Side-chain swaps in a nanobody against a Phenylobacterium host attachment protein

The target is a host attachment protein from Phenylobacterium, or possibly one domain of it: MTDRIETLVILADGVQARGLAEHRRHGPLAELASWSLKADEHDRHWARRHGGTVNDRMGYGRDNVLEAPPAEAAEKRFLEGVAERINRSAAAGEFEKLVLMAPPRALGVLRHALKPAVSRRIEVTDDHERIKASAEDVRLILRDLRIPER

The starting nanobody, numbered sequentially along its chain, is: EVQLVESGGGLVQPGRSLTLSCAASGFDSYRNVIGWYRQAPGKQRELVAAIIFGLIIDADSVKGRFTISRDNAKNSIYLQMNSLRPEDTALYYCAKDKDFFLDITSPESYDYWGQGTQVTVSS

Computed backbone of the complex, before any changes:
Amino acid sequence: MTDRIETLVILADGVQARGLAEHRRHGPLAELASWSLKADEHDRHWARRHGGTVNDRMGYGRDNVLEAPPAEAAEKRFLEGVAERINRSAAAGEFEKLVLMAPPRALGVLRHALKPAVSRRIEVTDDHERIKASAEDVRLILRDLRIPER
Amino acid sequence: EVQLVESGGGLVQPGRSLTLSCAASGFDSYRNVIGWYRQAPGKQRELVAAIIFGLIIDADSVKGRFTISRDNAKNSIYLQMNSLRPEDTALYYCAKDKDFFLDITSPESYDYWGQGTQVTVSS
Repeated sequence: MTDRIETLVILADGVQARGLAEHRRHGPLAELASWSLKADEHDRHWARRHGGTVNDRMGYGRDNVLEAPPAEAAEKRFLEGVAERINRSAAAGEFEKLVLMAPPRALGVLRHALKPAVSRRIEVTDDHERIKASAEDVRLILRDLRIPER
Repeated sequence: EVQLVESGGGLVQPGRSLTLSCAASGFDSYRNVIGWYRQAPGKQRELVAAIIFGLIIDADSVKGRFTISRDNAKNSIYLQMNSLRPEDTALYYCAKDKDFFLDITSPESYDYWGQGTQVTVSS
């Protein structure tokens, strides 16, 4: 019924994620529709609207930006949800190896929330935001990550 | 007892909007995958959208037109359907996953289904 994925490639930032399957090493990456994940509409709205924190007061017409509490907490909740789904997928035997591509802070949240057994399946990580990359671009990035230095 | 009750279906003209509701009881809907599926006559059930932990999955066939959301206080899940087309005509179901199966695109991953609410889009 379900083919086991050789390598599950997860692309994430704080508000969305994508999953791609490598069914054989160095083969093409297939986009997984069931891994096309978005933060809840409310949380996406906050993250998109507020790129930073300015906190002296809330007000219009001043150098203060209206800041909702806390875009970072919403992004953390989203990324913890992604990690929990990875943990469940691993427990169900759906993939052998894991590759994570995400900005450094997102990668940190993911690594912290993954169970030890799942972390041991991580083949390589990339600390860049790749959420908009094509599947072919991701394949090329993954190929380059796998080239040994020695 | 786990129950899922859909409502909000009806007959609408193309280009109009509807909101479907799924009232959930007997479980915490936040910790389960809740999916909206639809089945047109002669077709297989297909996933429209799903939500788990605040993660949302949308089917390509309805991308940009339908929005799933959750009201945790009411333990209810909604499907806002905009820009409706005749091909959206179907019986719409909400469903709750089995707690240990994560293939959310497969109907077999769901152990409870509502009775469905009919949406008919016609001129």

All structures and binding effects described here are computed predictions, not measurements.

For the mutant that changes the nanobody's Arg31 to Asn and Asp99 to Glu, predicted affinity improves. Arg31, in CDR1, sits close to the target's Arg88, and Asn replaces this pairing of like charges with a hydrogen bond. That probably explains the gain, since position 99 in CDR3 has no lasting contact in either form. Both swaps enter the parent sequence, on which further mutants are built.

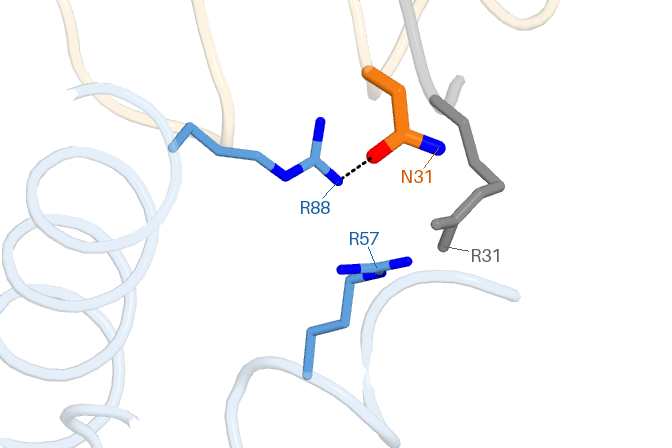
Arg31 to Asn near target Arg57 and Arg88, with the old side chain gray, the new one orange and target residues blue. Dashes in these pictures mark polar contacts in a single prediction; the text follows the consensus of the predictions, so the two can differ.

In the mutant with Ile56 to Met and Leu102 to Glu, the modelled interaction is greatly weakened. Ile56, in CDR2, pairs its backbone with target Lys38, while Leu102 rests against target Glu94. A glutamate there might be repelled, but the mutant yields no reliable structure to check.

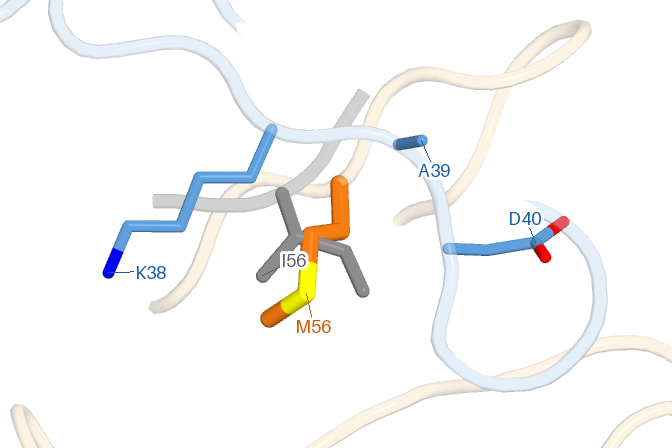
Ile56 to Met beside target Lys38, Ala39 and Asp40.

Relative to the parent sequence, changing Asn31 to Glu and Gly54 to Asn raises predicted affinity sharply. Glu31 turns the hydrogen bond with target Arg88 into a salt bridge. Asn54 gives up glycine's backbone bond to target Asp40 and instead bonds to the backbone of Arg77, in a target helix. Either swap could contribute, and both join the parent sequence.

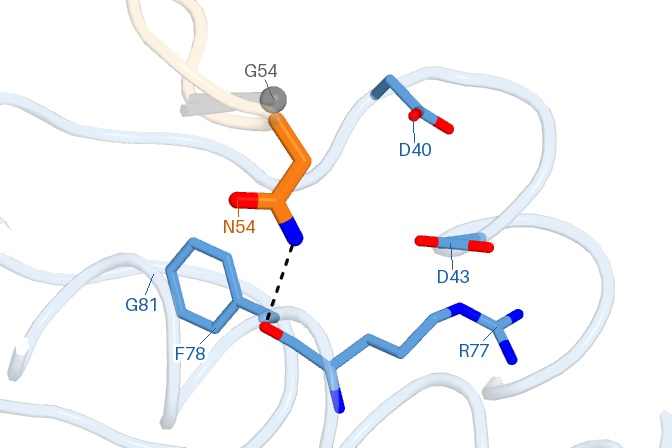
Gly54 to Asn among target Asp40, Asp43 and Arg77.

Swapping Ile57 to Ser and Phe101 to Leu seems neutral for predicted binding, so the parent sequence stays. Ile57 lies against target Ser34 and Leu37, whereas serine hydrogen-bonds to the backbone of target Ser36. Leu101 only grazes target Arg88, where the phenylalanine rested. The new bond may offset the lost packing.

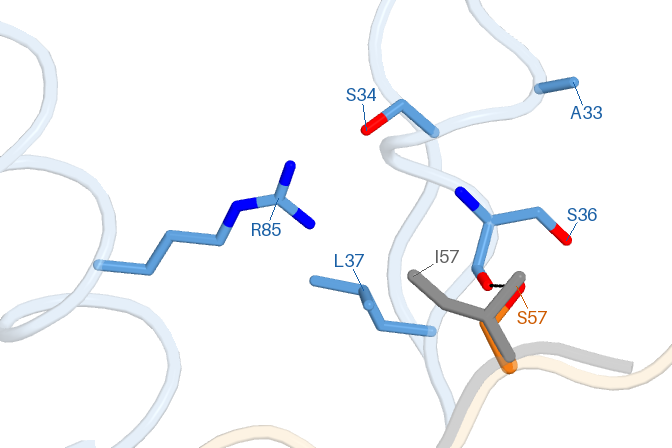
Ile57 to Ser beside target Ser34, Ser36 and Leu37.

For Phe53 to His with Leu102 to Tyr, computed affinity declines steeply, and no dependable binding arrangement emerges. Phe53 lies across target Glu84, Arg85 and Arg88, while Leu102 now only brushes the target. The smaller, more polar histidine may cover the carbon stems of those helix side chains poorly.

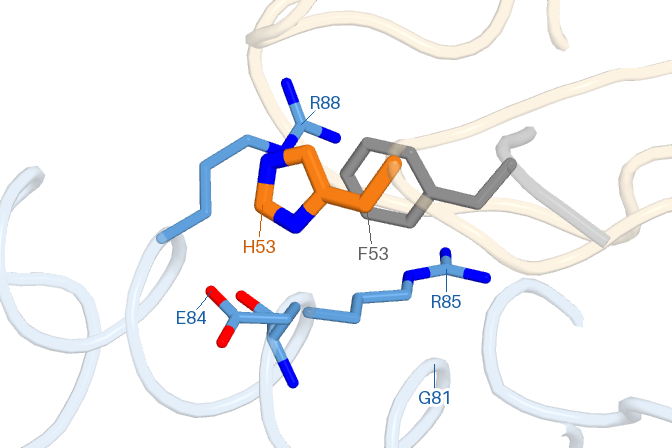
Phe53 to His against target Glu84, Arg85 and Arg88.

In the mutant with Asn54 to Ser and Ile56 to His, the predicted interaction is much weaker. His56 keeps isoleucine's backbone bond to target Lys38 and its contact with target Asp40. The shorter Ser54 loses the bond to target Arg77, making it the likelier cause.

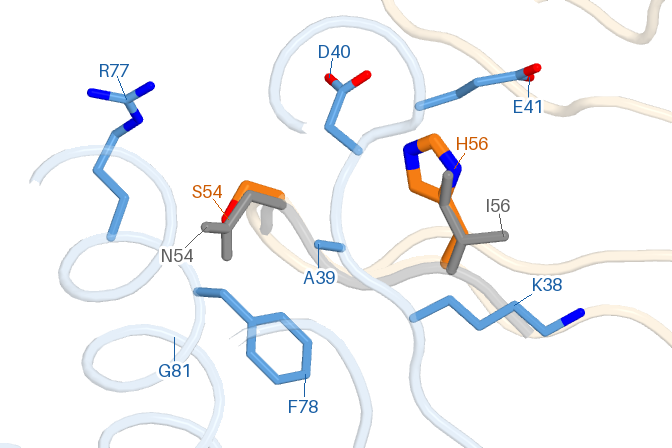
Asn54 to Ser and Ile56 to His near target Lys38, Asp40 and Arg77.

Against the parent sequence, Ile57 to Gln with Phe101 to Trp leaves predicted affinity about level, and neither is kept. Gln57 bonds to the target backbone at Ala33 and Ser36, again exchanging packing for polar contact. Trp101 loses target Arg88 and only skims Glu94, suggesting that the Phe101 contact is dispensable.

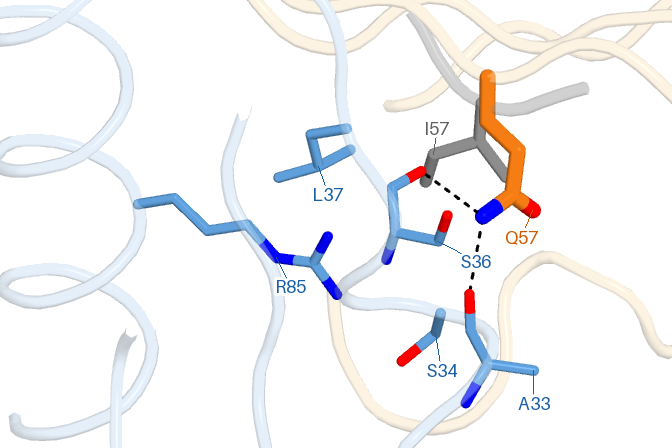
Ile57 to Gln beside target Ala33, Ser36 and Leu37.

Swapping Asn54 to Met and Phe101 to Tyr seems to hurt modelled binding badly. Met54 lies against target Asp43 and Arg77 and recovers the backbone bond to Asp40, but its side chain cannot donate a hydrogen bond. Tyr101 slips off target Arg88. Packing at 54 appears a poor substitute for asparagine's bond.

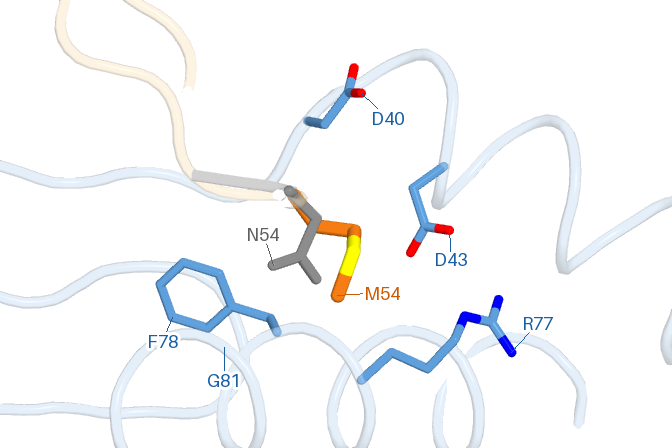
Asn54 to Met among target Asp40, Asp43 and Arg77.

For Ile56 to Asn with Phe101 to Glu, predicted affinity declines. Asn56 retains the backbone pairing but shifts its packing from target Asp40 to Lys38. Glu101 makes no persistent contact, and its charge may be unwelcome near target Glu94, which other residues at 101 approach.

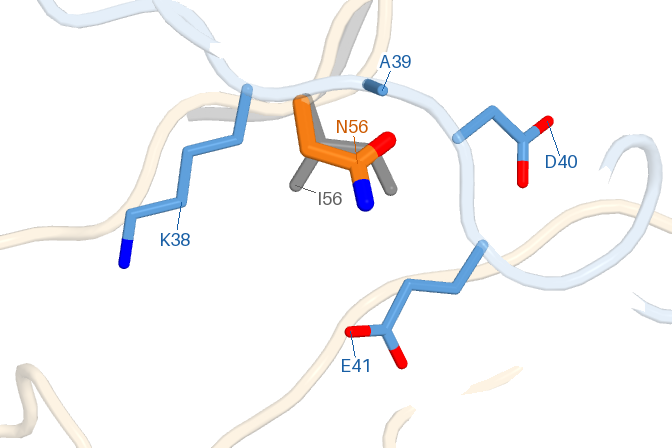
Ile56 to Asn beside target Lys38 and Asp40.

In the mutant with Ile56 to Leu and Asp103 to Asn, the computed interaction is preserved, and the parent sequence stands. Leu56 keeps isoleucine's contacts and adds target Ala39. Asn103 drops a hydrogen bond to target Ser34, but the nanobody's Thr105 settles against that serine, perhaps compensating.

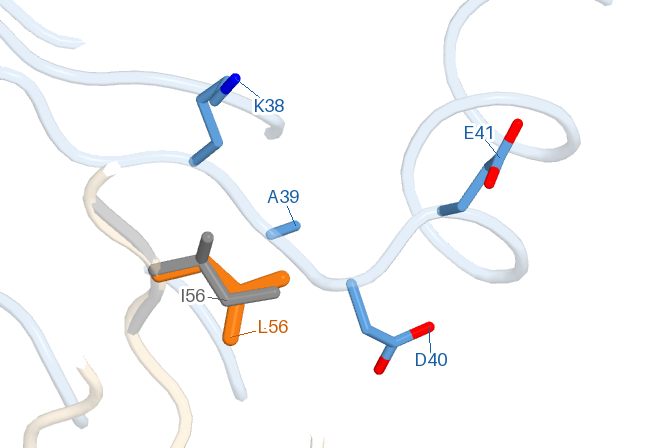
Ile56 to Leu beside target Lys38, Ala39 and Asp40.

Compared with the parent sequence, Phe53 to Gln with Ile56 to Asn lowers predicted affinity drastically, and the nanobody cannot be placed with confidence. The earlier Asn56 mutant still had a defined interface, so suspicion falls on removing the aromatic ring from the target helix.

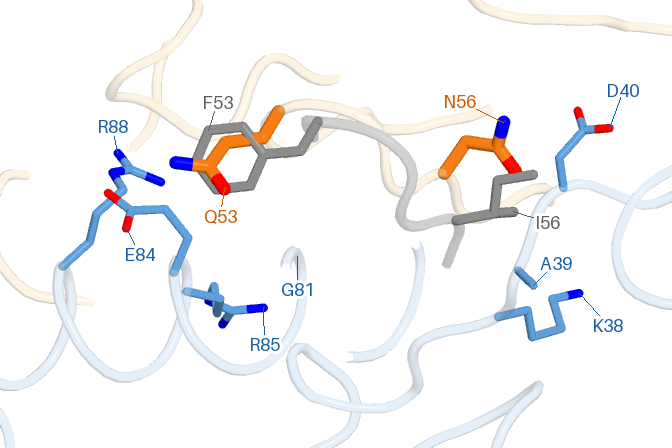
Phe53 to Gln and Ile56 to Asn near target Lys38, Asp40, Glu84 and Arg88.

Swapping Phe53 to Asn and Leu55 to Phe looks very damaging to predicted binding, again leaving no trustworthy complex. Leu55 normally nestles among target Leu37, Phe78, Gly81, Val82 and Arg85. Phenylalanine may crowd this largely hydrophobic pocket, although losing the ring at 53 could be enough by itself.

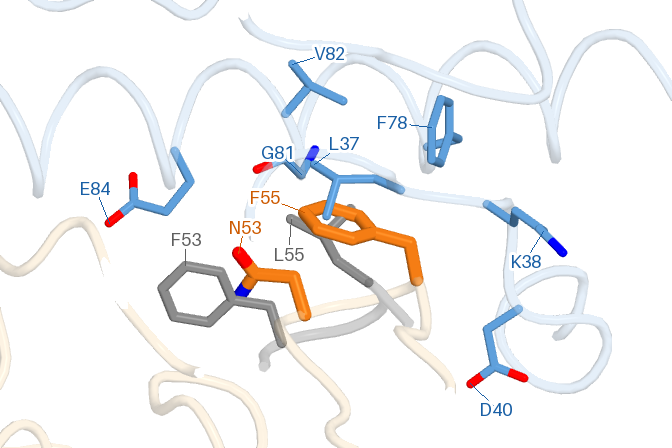
Phe53 to Asn and Leu55 to Phe near target Leu37, Phe78, Val82 and Glu84.

For Leu55 to Ile with Ile56 to Tyr, modelled affinity falls a long way. Ile55 stays in the pocket but no longer reaches target Val82, while Tyr56 keeps its backbone bond and spreads over target Lys38, Ala39 and Asp40. The pocket may need leucine's particular branching, though the bulky tyrosine could share the blame.

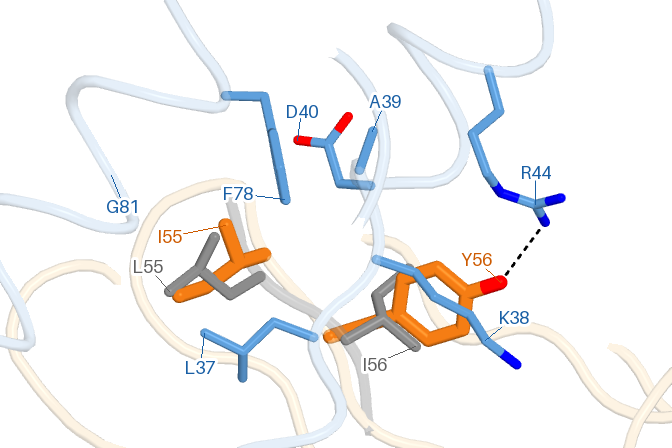
Leu55 to Ile and Ile56 to Tyr near target Leu37, Lys38, Asp40 and Phe78.

In the mutant with Ile56 to Thr and Phe101 to Leu, the predicted interaction is about as strong as the parent's, and neither swap is adopted. Threonine, branched like isoleucine, keeps the existing contacts and adds a hydrogen bond to the backbone of target Lys38. Leu101 leaves target Arg88, but the nanobody's Phe100 and Leu102 pick up target Arg85 and Trp35, respectively, suggesting that CDR3 can adjust.

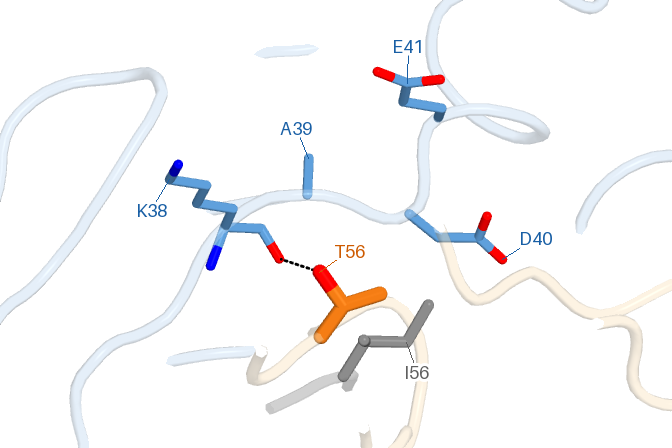
Ile56 to Thr beside target Lys38 and Asp40.

With the parent sequence as the baseline, Ile56 to Thr with Glu99 to Asp keeps expected affinity steady, so the parent is retained. Thr56 holds on to target Lys38 and Asp40, and position 99 still has no stable partner. That the original aspartate returns without evident cost supports attributing the first gain to position 31.

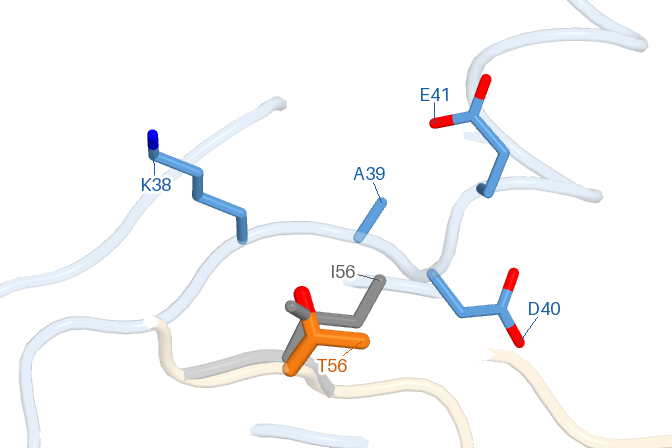
Ile56 to Thr alongside target Lys38 through Glu41.

Swapping Asn54 to Phe and Phe101 to Gln appears to harm computed binding severely. Like methionine, Phe54 leans on target Asp43 and Arg77 and bonds to the Asp40 backbone, but forfeits the Arg77 hydrogen bond. Gln101 makes only glancing contacts. Since other mutants tolerate losing the Phe101 packing, position 54 is the more probable culprit.

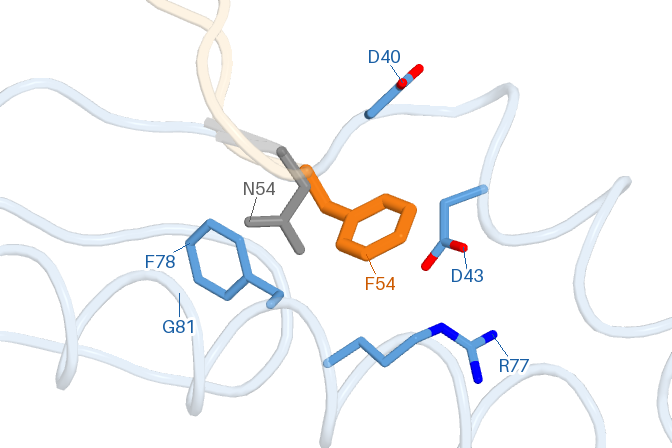
Asn54 to Phe among target Asp40, Asp43 and Arg77.

For Ile56 to Trp with Phe101 to Glu, predicted affinity drops. Trp56 keeps the backbone pairing, moves its packing from target Asp40 to Lys38 and bonds to the backbone of target Ala39. Glu101 again finds no partner. Both Glu101 mutants also lose the Asp40 contact, so the two possible causes cannot be separated.

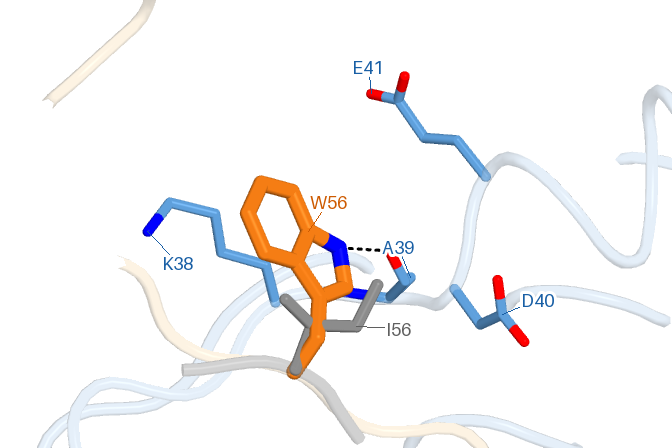
Ile56 to Trp beside target Lys38, Ala39 and Asp40.

In the mutant with Ile104 to Arg and Thr105 to His, the modelled interaction is weakened. Ile104 presses against target Ser34 and bonds to it through the backbone, whereas arginine scarcely reaches it. Position 105 is marginal in both forms, so the loss probably comes from 104.

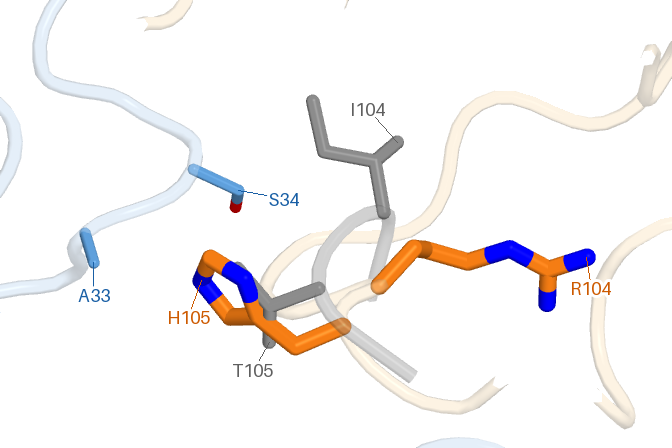
Ile104 to Arg and Thr105 to His beside target Ala33 and Ser34.

The best design overall carries Arg31 to Glu, Gly54 to Asn and Asp99 to Glu. It has a confidently modelled interface and is predicted to bind far better than the starting nanobody.

Its sequence is: EVQLVESGGGLVQPGRSLTLSCAASGFDSYENVIGWYRQAPGKQRELVAAIIFNLIIDADSVKGRFTISRDNAKNSIYLQMNSLRPEDTALYYCAKDKEFFLDITSPESYDYWGQGTQVTVSS

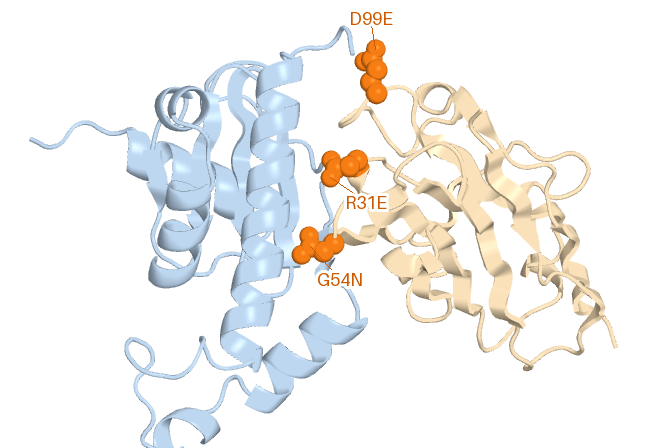
The final complex, with the target pale blue, the nanobody pale orange and side chains that differ from the start as orange spheres.

The predictions favor a binder centered on CDR2, with an aromatic Phe53 across the target helix, Leu55 in the hydrophobic pocket and Asn54 bonding to the backbone of target Arg77. Around this core they favor complementary charges, with Glu31 facing target Arg88 and the unvaried Asp58 facing target Lys38, along with Ile104 against target Ser34. Nanobody position 56 pairs through its backbone and accepts Ile, Leu or Thr. Position 57 tolerates polar residues that bond to the target backbone, and 101 accepts hydrophobic Phe, Leu or Trp.

The predictions argue against a positive charge at nanobody position 31, polar replacements at 53, short or hydrophobic side chains at 54, a reshaped 55, glutamate at 101 or 102, and arginine at 104. Because every mutant carries two swaps, each of these preferences remains an inference.